# Editing a minibinder against an Arf-GAP domain-containing protein

The target is an Arf-GAP domain-containing protein from Mortierellaceae.

Target sequence: MATRSARTADKTTNDKHTRILKTLLQKPENKFCVDCRKKDPRWASFNIGCFMCIRCSGVHRSMGTHISKVKSVDLDSWTAEQVENMIKWGNGKVNKYWEARLPEANIPNEK

Starting binder: SMTAEELKIFRLSLHRRFMRPLQAGFDAAEELAEKGKEDKEFQEIAEKMKEILDEILAAFQKVLAELGKREKKLREEEEAQ

In silico complex, binder last:
């Protein structure tokens, strides 16, 4: 009984999480890969909070999980914490955060 | 010299700066394929463009991996101090 209820809750919870992620992908800021701007990203970095195309997701995987932890919006199961982080961030806020930290964003280069 | 954390941020920045123009190249290849969709030679040229871009991406990933090895080494040295 408890096991059946847990599995049913897990399936219903995952369906809800998938629906939320798909709704997030309809936001203008998330219509394009955070890194390369390819349209309709279907991959994500759940620790960073950004959506990206399959090519950039491959590069993220090669950089190491201390930088980026990658999941497919379509093929993977998502925890509530991971979904909440995607809600909190999104490509707009991630780009603003990195633009404020990158040296070239702040540098006149005193020429 | 650069810390492990600075190298981590730099690797992510480098990836973003590299992938933006690379995607523009892929977009141009797709545009050529669409404009010449009834012309087999334009289709073949577009595919060759994509193959070249994929080879460049693969080479770039190797560079990022080498920087990643250096970053891991730096982080281990910093944690040992």

Every structure and binding effect described here is a computational prediction, not a measurement.

## Step 1: p.Ile9Leu/p.Gln61Met

This variant is predicted to bind more strongly than the starting design. On binder helix 1, Ile9 only grazes target Arg101, whereas Leu9 rests against target Leu102. On helix 2, Met61 replaces a polar amide with a thioether beside target Val59. Both edits pair nonpolar side chains, so either could supply the gain, and both are carried forward.

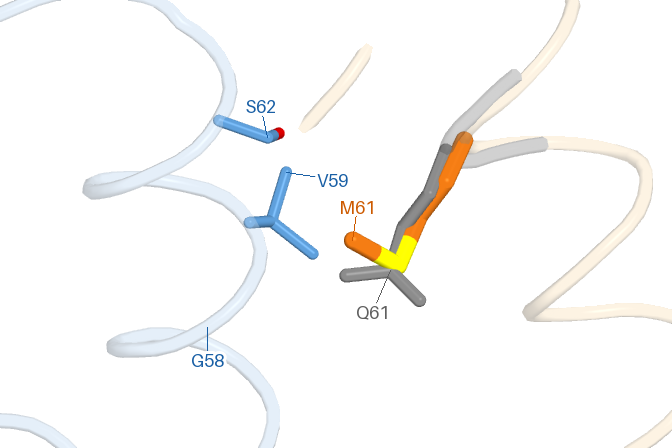
The p.Gln61Met edit near target Gly58, Val59 and Ser62, with the old side chain gray, the new one orange and target residues blue. Only one of the repeated predictions is pictured each time, with dashes for its possible hydrogen bonds; the discussion ignores those that don't recur across predictions.

## Step 2: p.Glu71Ala/p.Arg75Gln

Predicted binding is far worse than that of the best design so far. Glu71, on binder helix 2, hydrogen-bonds to His66 in a target loop, which alanine scarcely reaches. Binder position 75 only brushes His66 with either side chain. Elsewhere, binder Arg16 loses its salt bridge to target Asp35. Lost contact at 71 is a plausible cause, though the edits are not separated. Both are dropped.

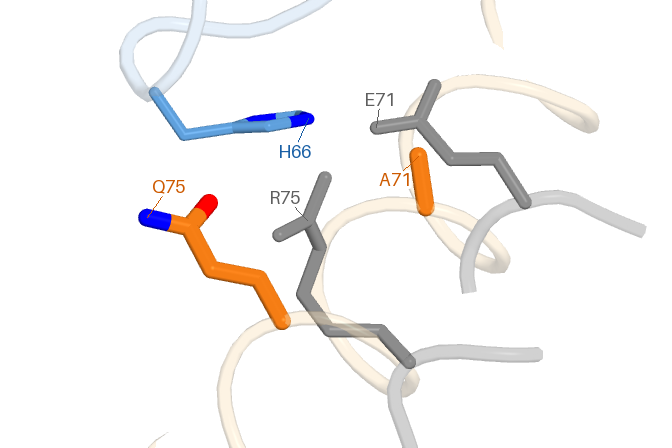
The p.Glu71Ala/p.Arg75Gln edits beside target His66.

## Step 3: p.Leu64Met

With this edit, the binder is expected to hold the target more firmly. Leu64, on binder helix 2, hardly meets target Val59, while the longer Met64 lies against both Val59 and Met63. Binder Phe60 also settles onto Val59. Better coverage of this nonpolar stretch of target helix apparently outweighs the hydrogen bonds that binder Arg11 and His15 lose. Met64 is kept.

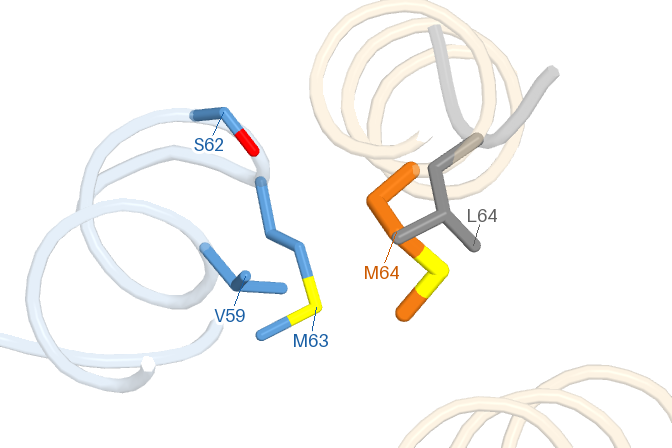
The p.Leu64Met edit near target Val59, Ser62 and Met63.

## Step 4: p.Arg11Ile/p.His15Ala

Set against the best design so far, this variant is a stronger predicted binder. On binder helix 1, Ile11 retains arginine's contacts with target Met63 and Ile67 without bringing a charge to them. Ala15 largely gives up histidine's contacts with target Asp35, Cys56 and Val59, while binder Leu12 gains target Met63 and Ile67, and binder Met19 gains target Arg55. Less bulk may let the helix seat better, but neither edit can be credited alone. Both are kept.

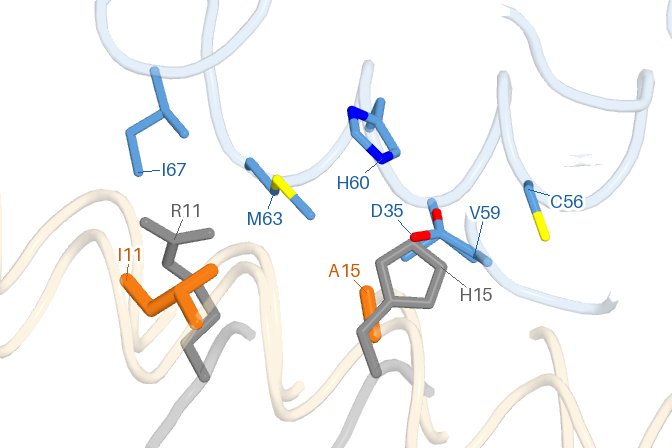
The p.Arg11Ile/p.His15Ala edits with target Asp35, Cys56, Val59, His60, Met63 and Ile67.

## Step 5: p.Arg16Glu

Computed binding is on par with that of the best design so far. Glu16, on binder helix 1, touches target Asp35 as arginine does. It adds a hydrogen bond to target Asn95 but approaches the like charge of target Glu99, and these effects may cancel. Arg16 stays.

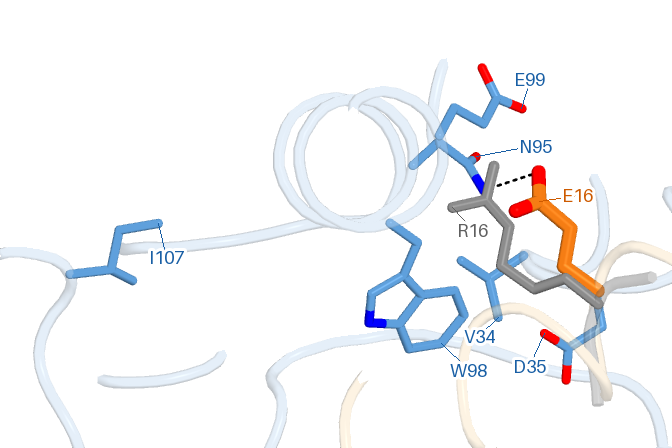
The p.Arg16Glu edit near target Asp35, Asn95, Trp98 and Glu99.

## Step 6: p.Arg16Leu/p.Lys72Tyr

The binder is predicted to hold the target about as firmly. Leu16 still meets target Asp35, and Tyr72, on helix 2, replaces lysine against target His66. Binder Leu9 loses touch with target Leu102. With step 5, this suggests that position 16 needs no positive charge. Neither edit is adopted.

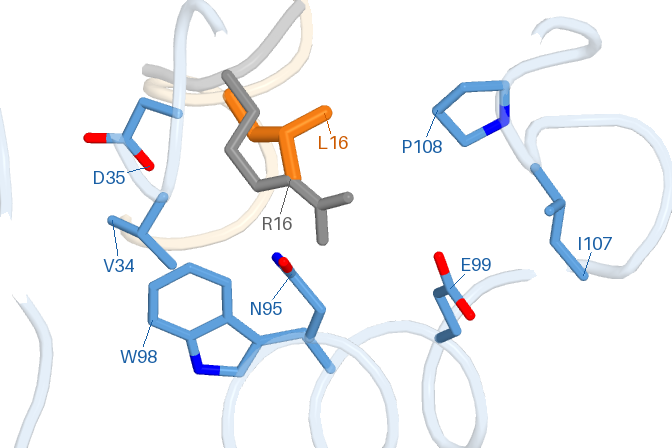
The p.Arg16Leu edit near target Val34, Asp35, Asn95 and Trp98.

## Step 7: p.Phe10Leu/p.Ala65Phe

This variant is modelled as an equivalent binder. Position 10, on binder helix 1, has no lasting target contact with either residue, and position 65, on helix 2, only skims target Ser62 even as phenylalanine. Both seem too peripheral for these swaps to matter, and the design is unchanged.

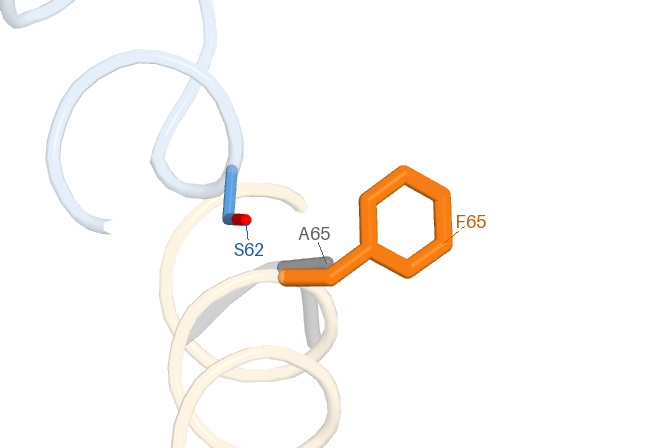
The p.Ala65Phe edit beside target Ser62.

## Step 8: p.Ser13Tyr

Predicted binding roughly matches that of the best design so far. Ser13, on binder helix 1, already touches target Leu102, and the much larger tyrosine finds no further partner. Ser13 stays.

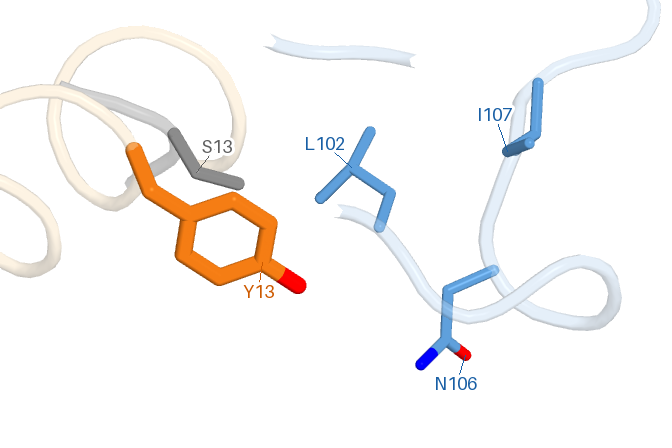
The p.Ser13Tyr edit near target Leu102, Asn106 and Ile107.

## Step 9: p.Arg20Phe/p.Phe60Gly

With these edits, the binder is expected to hold the target less firmly. Arg20, on binder helix 1, lies against target Cys36 and Arg37, but Phe20 instead meets Asp35, Cys56, Val59 and His60 in a shifted pose. Gly60, on helix 2, loses phenylalanine's contact with target Val59, and binder Leu12, Arg16 and Met19 also lose contacts. Glycine removes nonpolar surface and tends to destabilize helices, which could explain the shift. Both edits are dropped.

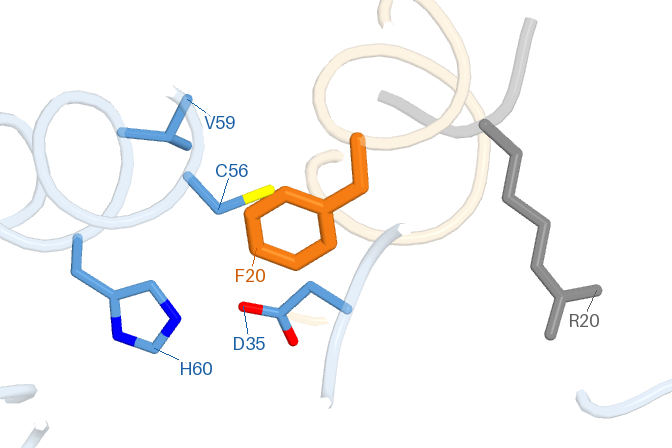
The p.Arg20Phe edit near target Asp35, Cys56, Val59 and His60, with the old binder laid onto the new pose.

## Step 10: p.Leu9Tyr/p.Glu71Tyr

This variant is predicted to equal the best design so far. Binder Tyr9 leaves target Leu102 for Tyr97, Trp98 and Arg101, hydrogen-bonding to Tyr97. Binder Tyr71 lacks glutamate's hydrogen bond to target His66 but lies against both His66 and Ile67. Compared with the alanine of step 2, this suggests that a large contacting side chain can replace that bond, although Tyr9 might mask a cost. Neither edit is kept.

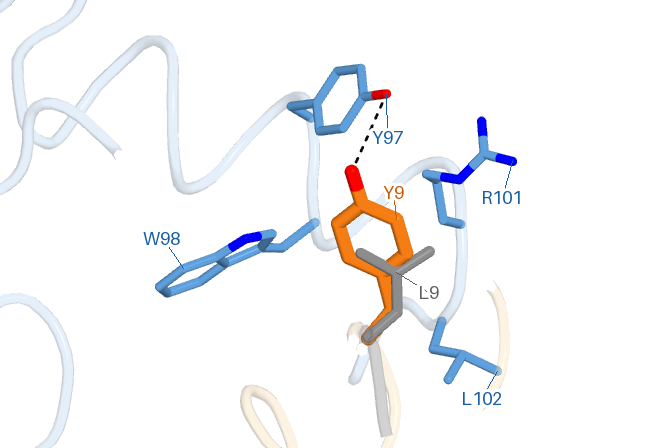
The p.Leu9Tyr edit with target Tyr97, Trp98, Arg101 and Leu102.

## Step 11: p.Phe26Tyr/p.Lys72Arg

Computed binding stays about level. Tyr26, on binder helix 1, rests on target Arg55 just as phenylalanine does. Binder Arg72 adds a hydrogen bond to target His66, while binder Gln23 loses one to Arg55. The trade brings no evident gain, and neither edit is adopted.

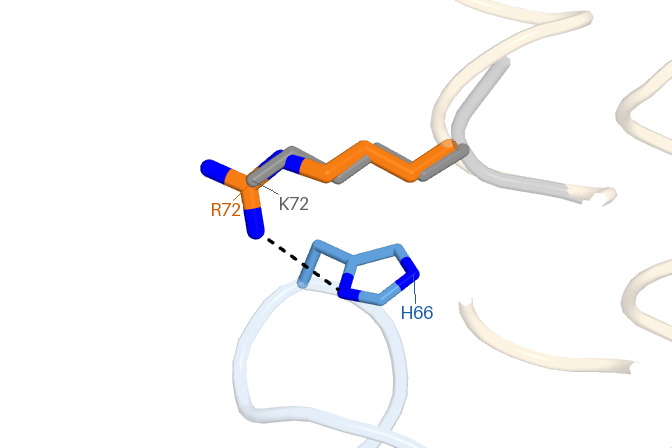
The p.Lys72Arg edit beside target His66.

## Step 12: p.Arg20Phe

The binder is expected to hold the target about as firmly. On its own, binder Phe20 keeps arginine's contacts with target Cys36 and Arg37, and removing the like charge near Arg37 brings no clear benefit. The loss in step 9 therefore probably comes from Gly60 or from the combination. Arg20 stays.

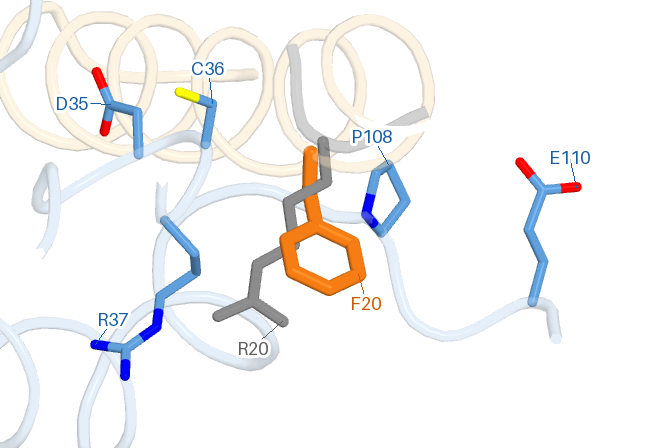
The p.Arg20Phe edit near target Asp35, Cys36 and Arg37.

## Step 13: p.Gln23Asn

This variant is an equivalent binder in the predictions. Gln23, on binder helix 1, touches target Cys36 and Lys38 and hydrogen-bonds to Arg55. The shorter asparagine keeps only Cys36, so the other contacts appear to contribute little. Gln23 stays.

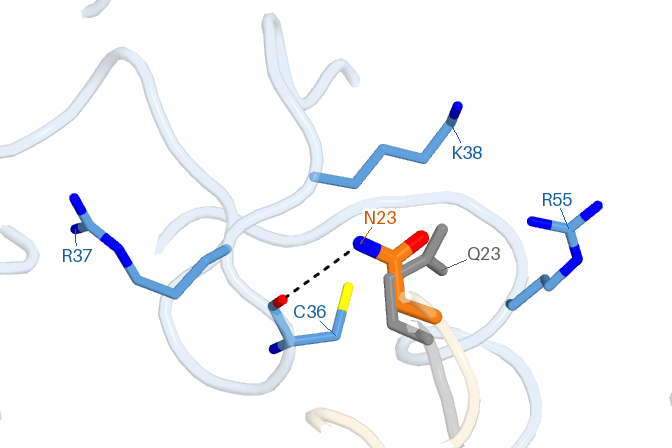
The p.Gln23Asn edit with target Cys36, Arg37, Lys38 and Arg55.

## Step 14: p.Lys72Asp

Predicted binding is comparable to that of the best design so far. Binder Asp72 still touches target His66 despite the reversed charge. Losing the contact of binder Leu9 with target Leu102, and the hydrogen bond of binder Gln23 to target Arg55, has no evident cost. Position 72 seems indifferent to charge, and lysine stays.

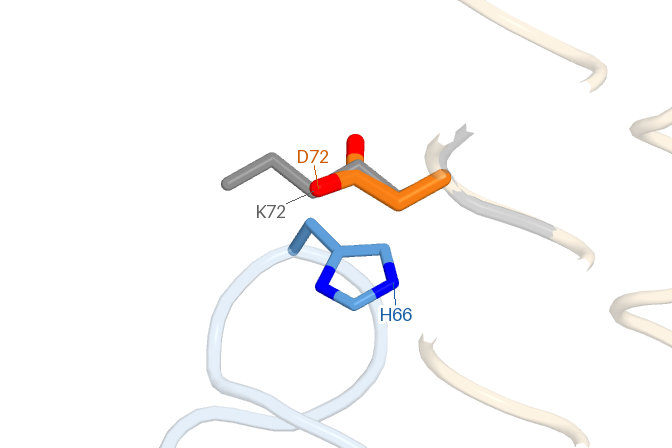
The p.Lys72Asp edit beside target His66.

## Step 15: p.Ala65Thr/p.Lys72Arg

With these edits, the modelled hold on the target is much the same. Binder Thr65 hydrogen-bonds to the backbone of target Ser62, and binder Arg72 touches target His66, this time without a hydrogen bond. A new bond at the interface edge may merely replace one to water. Neither edit is kept.

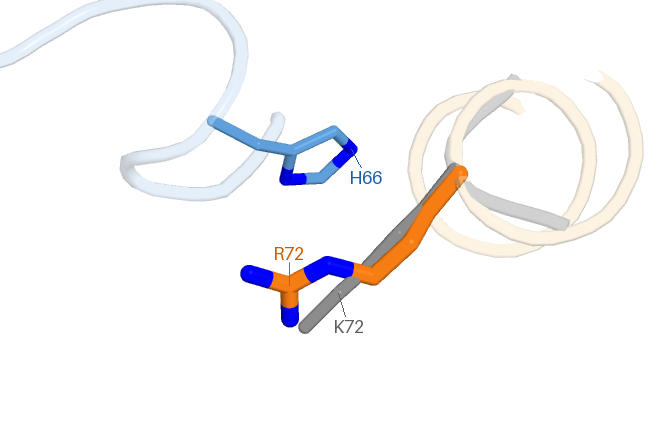
The p.Lys72Arg edit next to target His66.

## Step 16: p.Met19Glu/p.Gln23Glu

Set against the best design so far, this variant is a weaker predicted binder. Met19, on binder helix 1, covers target Arg55, Cys56 and Val59, whereas Glu19 puts a carboxylate against Cys36, Cys56 and Val59. Binder Glu23 forms salt bridges with target Lys38 and Arg55, and binder Arg16 forms one with target Asp35. The cost of placing a charge on nonpolar surface at 19 probably outweighs them, though the edits are not separated. Both are dropped.

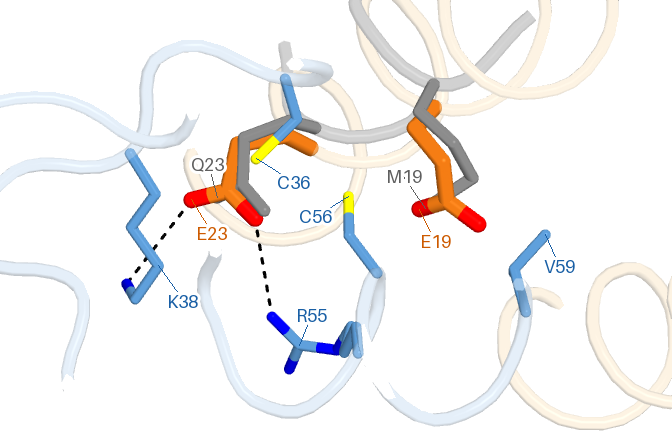
The p.Met19Glu/p.Gln23Glu edits with target Cys36, Lys38, Arg55, Cys56 and Val59.

## What this target wants from a binder

The best design overall comes from step 4 and carries p.Ile9Leu/p.Arg11Ile/p.His15Ala/p.Gln61Met/p.Leu64Met. It is predicted to bind far better than the starting design, with a confidently modelled interface.

Final binder: SMTAEELKLFILSLARRFMRPLQAGFDAAEELAEKGKEDKEFQEIAEKMKEILDEILAAFMKVMAELGKREKKLREEEEAQ

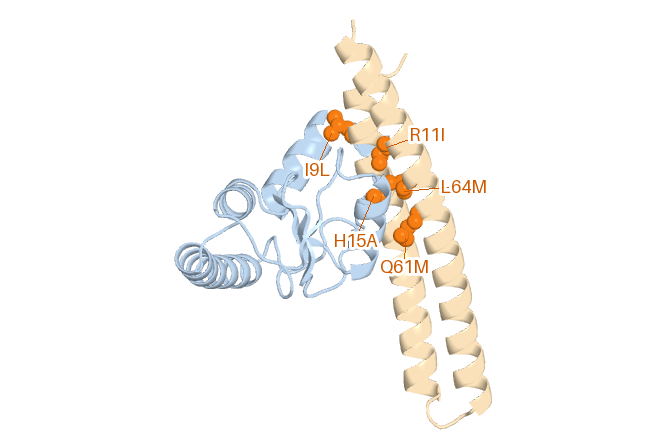
The final complex, with the target pale blue, the binder pale orange and side chains that differ from the start as orange spheres.

The predictions favor nonpolar coverage of target Cys56, Val59, Met63 and Ile67. Binder Ile11, Leu12 and Met19 supply it from helix 1, alongside a small Ala15, and Phe60, Met61 and Met64 supply it from helix 2. Only Met64 shows its benefit in isolation. Binder Leu9 adds a nonpolar contact with target Leu102 that appears dispensable.

At target His66 and Ile67, the predictions favor a side chain at binder position 71 large enough to make contact, such as glutamate or tyrosine. Binder positions 13, 16, 20, 26, 65 and 72 tolerate the replacements tried, and position 23 accepts asparagine. Extra hydrogen bonds or salt bridges do not by themselves signal better predicted binding.

The changes to avoid, each seen only in a paired edit, are a negative charge at binder position 19, glycine at 60 and alanine at 71.